Biochemist: The target is a HEAT repeat domain-containing protein from Cyanophyceae, with this sequence: MSLGNLGDVRAKELLLQALESEETVMQQAAIAAIGEIRAVDAIDEILRFANSEDWLVRQRLAQALGNFNTEKSISALKFLAKDAQPQVREAALFSLNLIEQDN

The starting nanobody is: QVQLQESGGGLVQPGGSLRLSCAASGSISSFDSLGWYRQDPGKGRELVALIVDEDTAFYAGSVKGRFTISRDNAKNTVYLEMSSLKPEDTAVYYCNAALPITRISGIDFWGQGTQVTVSS

Structure prediction before any mutation:
Amino acid sequence: MSLGNLGDVRAKELLLQALESEETVMQQAAIAAIGEIRAVDAIDEILRFANSEDWLVRQRLAQALGNFNTEKSISALKFLAKDAQPQVREAALFSLNLIEQDN
Amino acid sequence: QVQLQESGGGLVQPGGSLRLSCAASGSISSFDSLGWYRQDPGKGRELVALIVDEDTAFYAGSVKGRFTISRDNAKNTVYLEMSSLKPEDTAVYYCNAALPITRISGIDFWGQGTQVTVSS
Repeated sequence: MSLGNLGDVRAKELLLQALESEETVMQQAAIAAIGEIRAVDAIDEILRFANSEDWLVRQRLAQALGNFNTEKSISALKFLAKDAQPQVREAALFSLNLIEQDN
Repeated sequence: QVQLQESGGGLVQPGGSLRLSCAASGSISSFDSLGWYRQDPGKGRELVALIVDEDTAFYAGSVKGRFTISRDNAKNTVYLEMSSLKPEDTAVYYCNAALPITRISGIDFWGQGTQVTVSS
């Protein structure tokens, strides 16, 4: 589902603003919300967090990407499945399995 | 079984460039991912660059914008173009090829490594 009306556009804009926060807790919340509302238009905006220094941010990204079934989300999950932090790898593999079950 | 052999390492000054090659003894087109890792003495192996699927590339933050991974399926070769090299890029670089991931890890193939030293 994509954001298609004025209310959805404003919600997406607020979430994108939250991604620009210096606080990683705000980044985590925005990434999670983008996944929950399945804002496919925002995938490119969250992918840069695959390189976040905070592994909790990378874990949240891996979880959020499981809500999408696109080439970009799947490719990013394959990358996160190679993460140094086991919690990020586990989240990425779980998300890849969810996507595989929907196909 | 596929064997991987790296080449192109060496000594280079800061700011310099190198091209690493990884020649495979068989087809690379069937692998789920192809990548380059590096390792400093006493540390774990760090992912540097990864190609997933056919041509989608990902990079470690420390090398993004300076390194480019590529592949040539006709030559069964993976490349790492390194530019703007820094002393902290000094490491042994390993080529990796992985079959499809269905769990935490699939079957991986590793090269023997090639040394890159960045020193003034």

Where do they meet?

Structural biologist: On a helical face of the target around Ser75, Lys78, Phe79 and Lys82. Numbering sequentially along each chain, the binder's Leu47, Leu50 and Phe58 lie against Phe79, while its Asp32 and Asp53 pair with Lys78. All structures and binding effects here are computed predictions, not experimental findings.

Biochemist: What does the first round show, with glutamate in place of Asp53 in CDR2?

Structural biologist: It is predicted to impair binding. Aspartate hydrogen-bonds to the target's Ser75 and forms a salt bridge with Lys78, whereas the variant cannot be placed reliably. The charge is unchanged, so the extra length may be the problem.

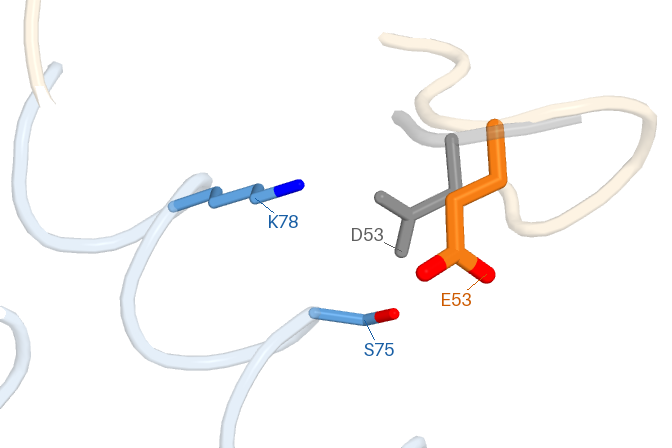
Glutamate in place of Asp53 near Ser75 and Lys78, overlaid on the earlier pose, with the old side chain gray, the new one orange and target residues blue. Throughout, dashed lines are the polar contacts of just the one model drawn; the description keeps to bonds found in a majority of the models.

Biochemist: And valine in place of Phe58, also in CDR2?

Structural biologist: The modelled interaction gets much weaker, and the docking becomes uncertain. The ring rests against the target's Ser75, Ala76 and Phe79, a span that valine is probably too small to cover.

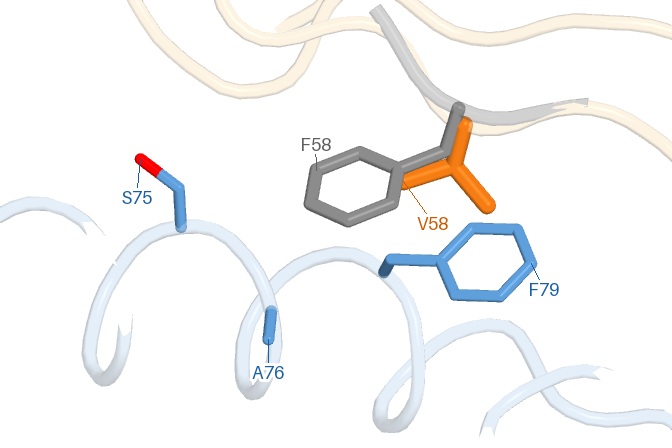
Valine in place of Phe58, overlaid on the earlier pose by the target's Ser75, Ala76 and Phe79.

Biochemist: In CDR3, what about leucine in place of Ile101?

Structural biologist: Predicted affinity is about the same. Isoleucine leans on the target's Lys82 and leucine makes no lasting contact, so that packing seems dispensable. The starting design remains the baseline.

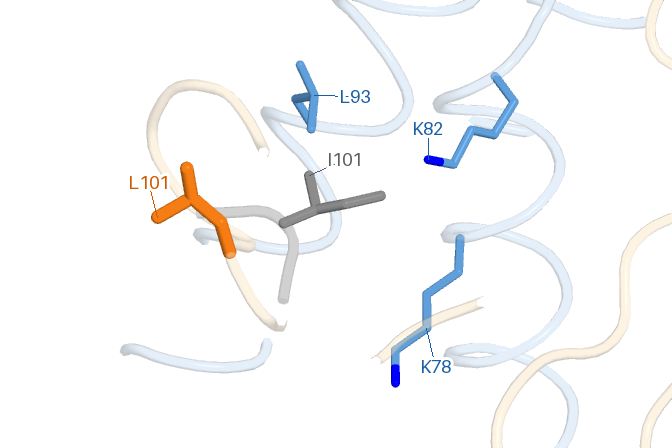
Leucine in place of Ile101, with the target's Lys78, Lys82 and Leu93.

Biochemist: Arginine in place of Ile104, in the same loop?

Structural biologist: That is superior by the score and becomes the baseline. Neither residue touches the target consistently, so contacts do not explain the gain. A polar side chain may simply suit this part of the loop.

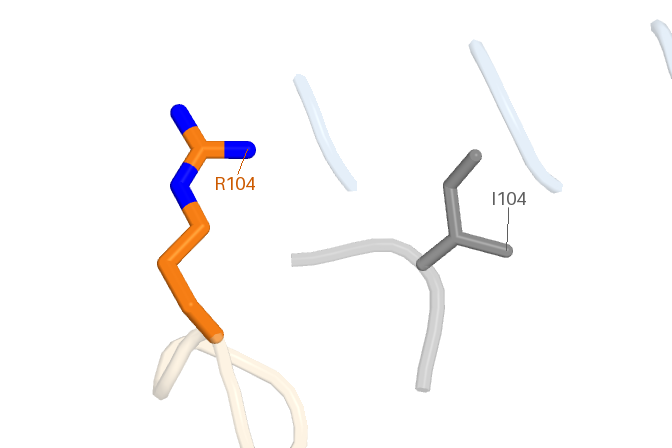
Arginine in place of Ile104, with the old binder overlaid on the new pose.

Biochemist: How does phenylalanine in place of Ala98 in CDR3 fare?

Structural biologist: It is computed to be strongly unfavorable. Alanine only grazes the target's Lys82, and the variant has no dependable binding geometry. The ring may be hard to accommodate in this baseline.

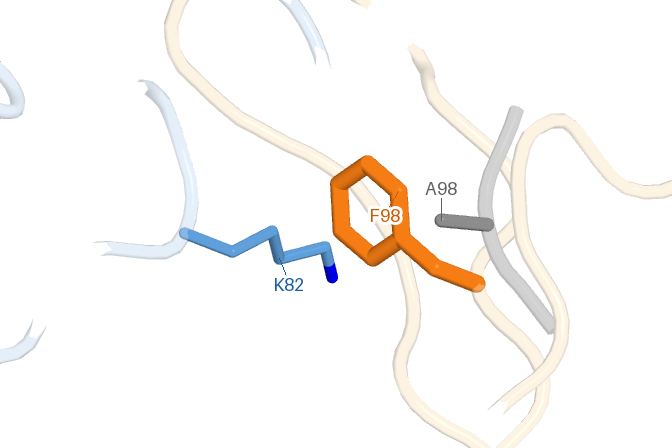
Phenylalanine in place of Ala98, beside the target's Lys82.

Biochemist: Back in CDR2, threonine in place of Val52?

Structural biologist: The modelled interaction gets stronger, so it joins the baseline. Threonine keeps valine's branched shape and its packing against the target's Ser75 and Lys78, and adds a hydrogen bond to Ser75. Nearby, the binder's Asp53 loses its bond to Ser75, while Glu54 gains one, pairs with Lys78 and rests against Glu71. The hydroxyl plausibly helps organize this polar network.

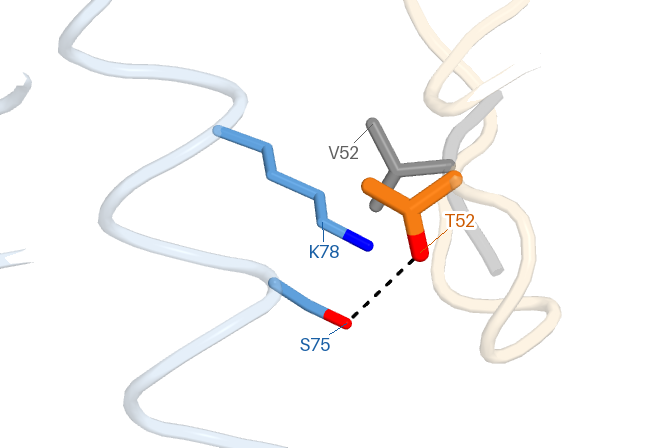
Threonine in place of Val52, with the target's Ser75 and Lys78.

Biochemist: Serine in place of Arg103 in CDR3?

Structural biologist: The score is essentially level. Neither side chain has a persistent partner on the target here, and arginine stays.

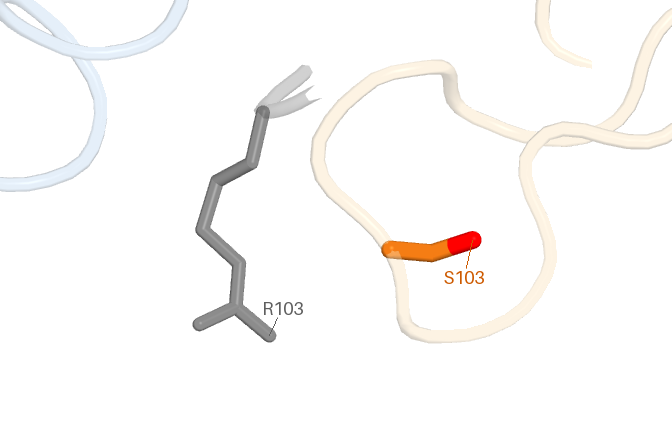
Serine in place of Arg103, with the old binder overlaid on the new pose.

Biochemist: What about isoleucine in place of Asp108, late in CDR3?

Structural biologist: Predicted affinity is far lower. In the baseline, aspartate forms a salt bridge with the target's Lys82. Isoleucine cannot balance that charge, which may be why the variant finds no convincing placement.

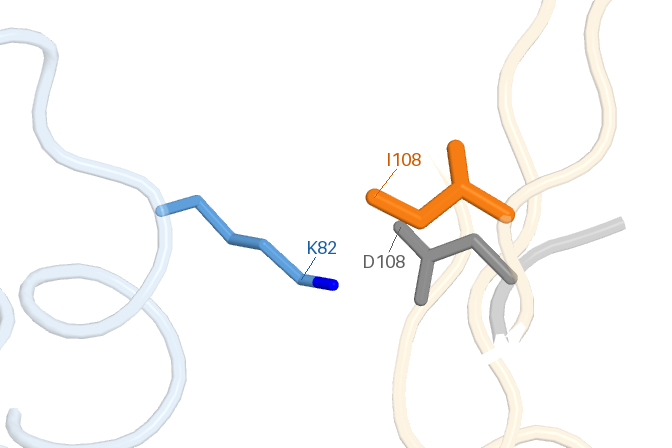
Isoleucine in place of Asp108, near the target's Lys82.

Biochemist: And serine in place of Arg104?

Structural biologist: It is computed to be neutral, so arginine remains. Neither engages the target steadily. That suggests the earlier gain owes more to removing isoleucine than to adding positive charge.

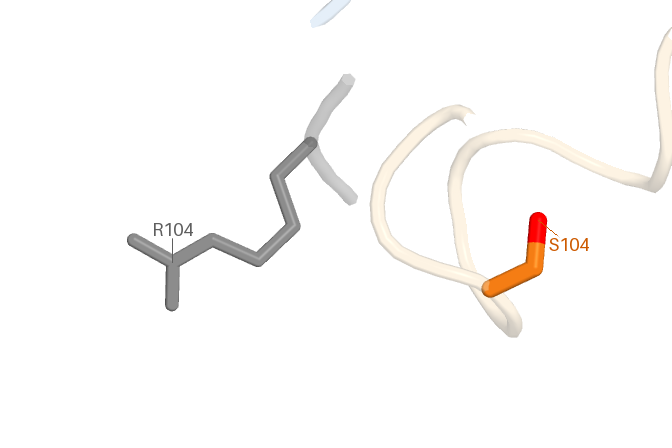
Serine in place of Arg104, with the old binder overlaid on the new pose.

Biochemist: What happens with phenylalanine in place of Ala98 together with isoleucine in place of Pro100?

Structural biologist: The pair is predicted to improve binding, and both enter the baseline. Phe98 now lies against the target's Lys82, and Ile100 reaches its Leu93, where proline had no stable contact. Elsewhere, the binder's Leu50 meets Lys82, Glu54 packs against Lys78, and Thr56 hydrogen-bonds to Ser75.

Removing proline may let the loop accommodate the ring. However, Thr52 has also arrived since the round with phenylalanine alone, so neither substitution can take sole credit.

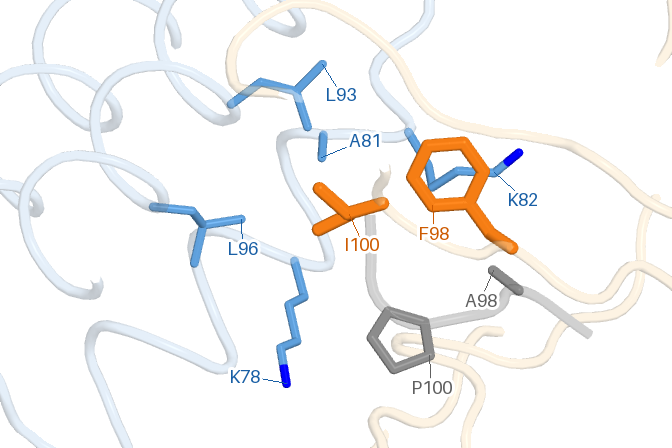
Phenylalanine in place of Ala98 and isoleucine in place of Pro100, with target residues including Lys82 and Leu93.

Biochemist: Arginine in place of Ser105, further along CDR3?

Structural biologist: The modelled interaction hardly changes. Both residues merely brush the target's Leu93, which offers no partner for a charge. Serine stays.

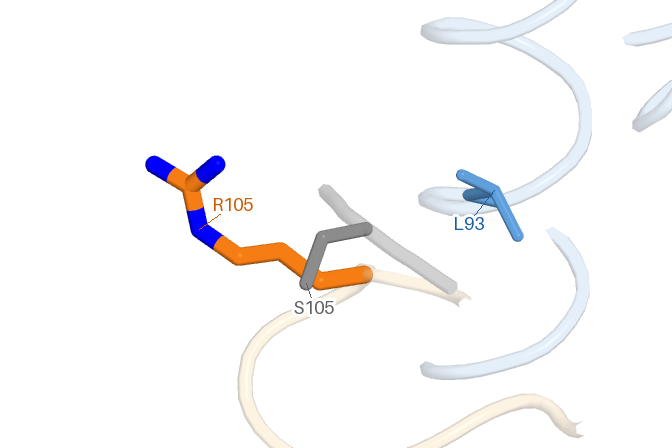
Arginine in place of Ser105, near the target's Leu93.

Biochemist: Asparagine in place of Phe58, with leucine in place of Ile100?

Structural biologist: That is far inferior by the score, with no trustworthy pose. The baseline has Phe58 on the target's Ser75, Ala76 and Phe79, and Ile100 on Leu93. Given the valine result, I suspect the loss of the ring, although leucine's share cannot be separated.

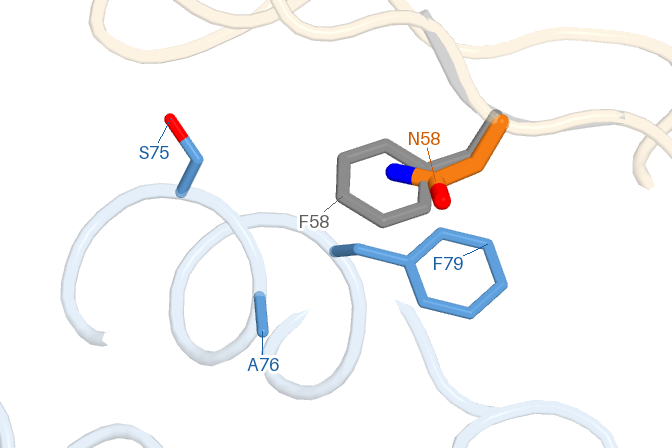
Asparagine in place of Phe58, overlaid on the earlier pose by the target's Ser75, Ala76 and Phe79.

Biochemist: Leucine in place of Ile101, plus alanine in place of Gly106?

Structural biologist: Predicted affinity barely moves, and the baseline stands. Neither CDR3 position holds the target, before or after. The binder's Phe98 gains contact with Ala81 while Glu54 loses its hydrogen bond to Ser75, possibly an even trade.

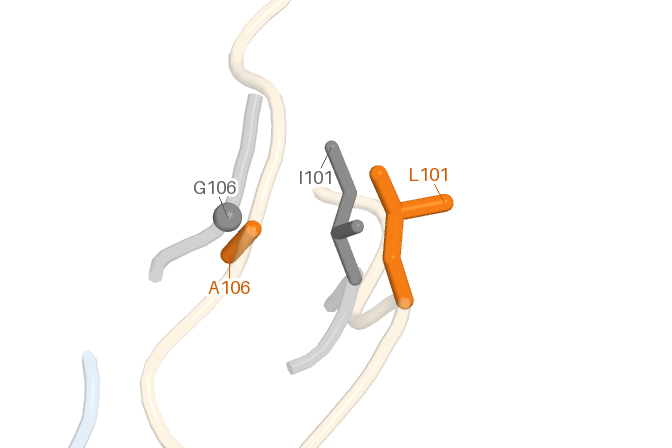
Leucine in place of Ile101 and alanine in place of Gly106.

Biochemist: What about valine in place of both Thr52 and Phe98?

Structural biologist: This is computed to be unfavorable, and the binder sits differently. Val52 loses threonine's hydrogen bond and its packing on the target's Lys78, only skimming Ser75. Val98 lacks the ring's hold on Lys82. Either loss could contribute.

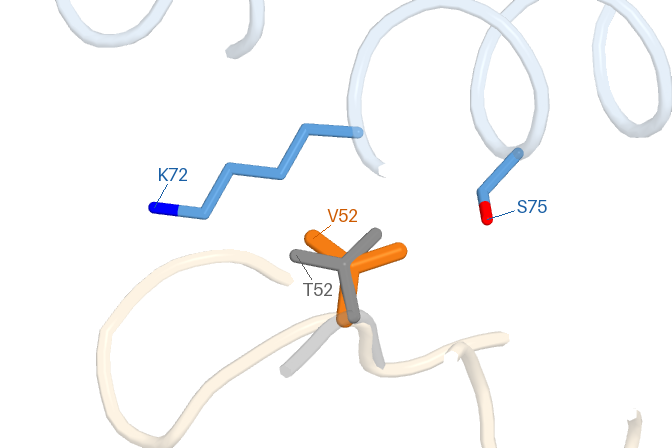
Valine in place of Thr52, with the old binder overlaid on the new pose near the target's Lys72 and Ser75.

Biochemist: Aspartate in place of Glu54, with isoleucine in place of Phe58?

Structural biologist: They are predicted to impair binding severely, leaving the pose unresolved. Glutamate reaches the target's Glu71, Ser75 and Lys78, and aspartate may fall short. Isoleucine stays hydrophobic but lacks the flat face that meets Phe79. The two effects are entangled, though every replacement of Phe58 so far accompanies a large drop.

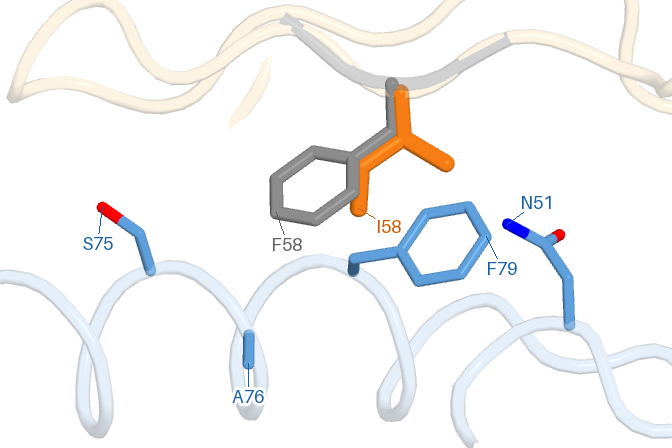
Isoleucine in place of Phe58, overlaid on the earlier pose by the target's Asn51, Ser75, Ala76 and Phe79.

Biochemist: In CDR1, asparagine in place of Ser30?

Structural biologist: The score is about even. Neither small polar residue settles against the target, and serine is kept.

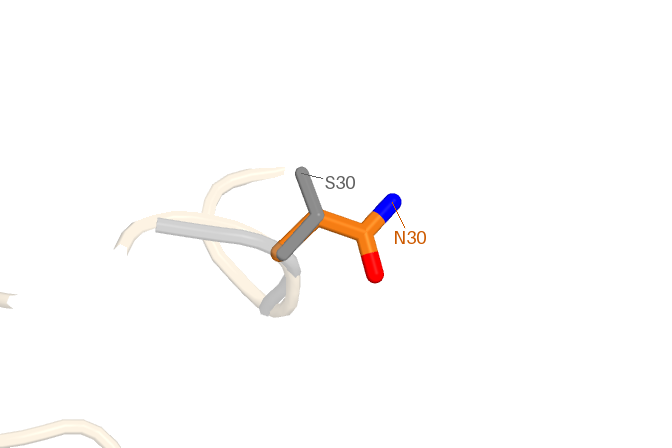
Asparagine in place of Ser30.

Biochemist: Glutamine in place of Asp32, in that same loop?

Structural biologist: Predicted binding is much as before, so aspartate stays. Glutamine gives up the salt bridge to the target's Lys78 but still packs against it. The charge seems optional, perhaps because the binder's Asp53 and Glu54 also pair with that lysine.

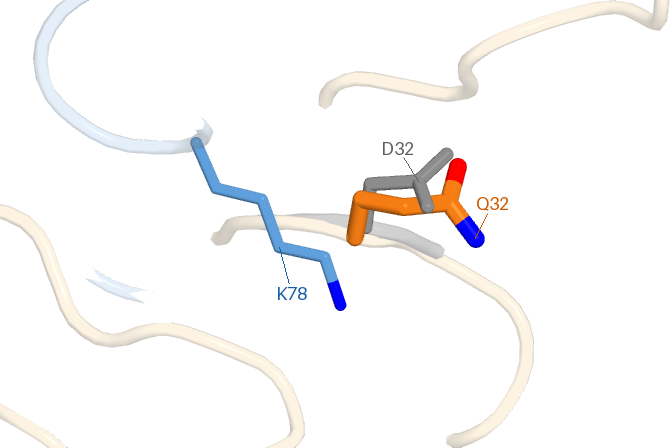
Glutamine in place of Asp32, beside the target's Lys78.

Biochemist: And tyrosine in place of Asp32?

Structural biologist: The modelled interaction gets far weaker, even though the binder's Arg103 gains a hydrogen bond to the target's Asn97. Tyrosine keeps the packing on Lys78 and loses the salt bridge, just as glutamine does. The contacts therefore do not explain the drop; the ring's bulk is a possible cause.

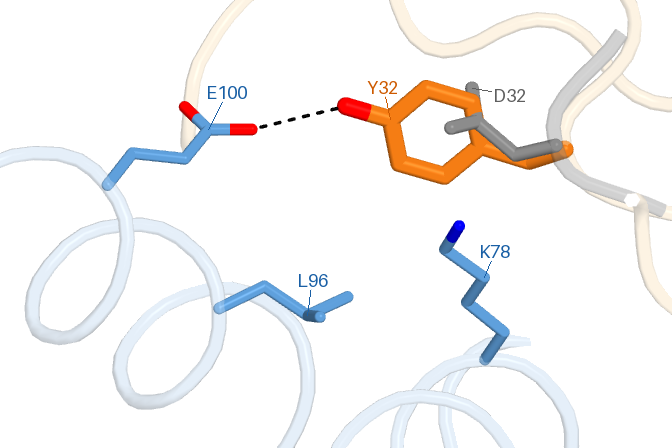
Tyrosine in place of Asp32, with the target's Lys78, Leu96 and Glu100.

Biochemist: Which design is best overall?

Structural biologist: The one carrying Thr52, Phe98, Ile100 and Arg104. Its interface is confidently modelled, and its predicted affinity is far higher than at the start: QVQLQESGGGLVQPGGSLRLSCAASGSISSFDSLGWYRQDPGKGRELVALITDEDTAFYAGSVKGRFTISRDNAKNTVYLEMSSLKPEDTAVYYCNAFLIITRRSGIDFWGQGTQVTVSS

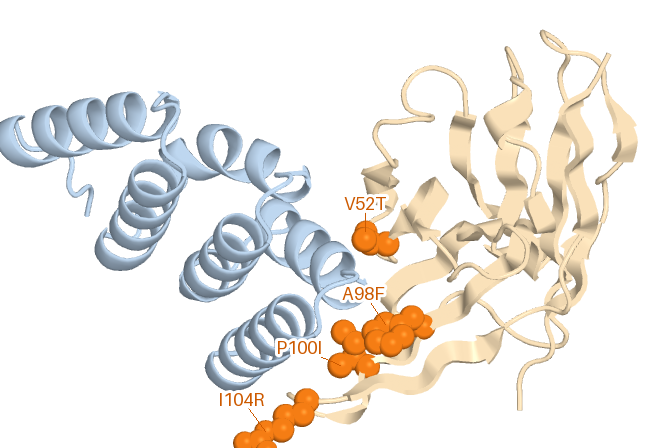
The final complex, with the target pale blue, the binder pale orange and side chains that differ from the start as orange spheres.

Biochemist: So what does this target want from a binder?

Structural biologist: The predictions favor an aromatic ring at binder position 58, joined by Leu47 and Leu50 around the target's Phe79. Beside that patch, they favor hydroxyls and acids: Thr52 and Thr56 bond to the target's Ser75, while Asp53 and Glu54 pair with Lys78.

The target's Lys82 suits a mixed setting, with the binder's Asp108 supplying charge, Asn96 a hydrogen bond, and Tyr37, Leu50 and Phe98 nonpolar surface. Phe98 is favored only alongside Thr52 and Ile100, the latter covering the target's Leu93. The binder's Arg103 also meets Phe94 and Asn97, bonding to Phe94 through the backbone, though serine is tolerated there in an earlier baseline. Position 104 seems to prefer a polar residue.

The predictions argue against shrinking Phe58, lengthening Asp53, making position 108 hydrophobic or putting a bulky ring at position 32.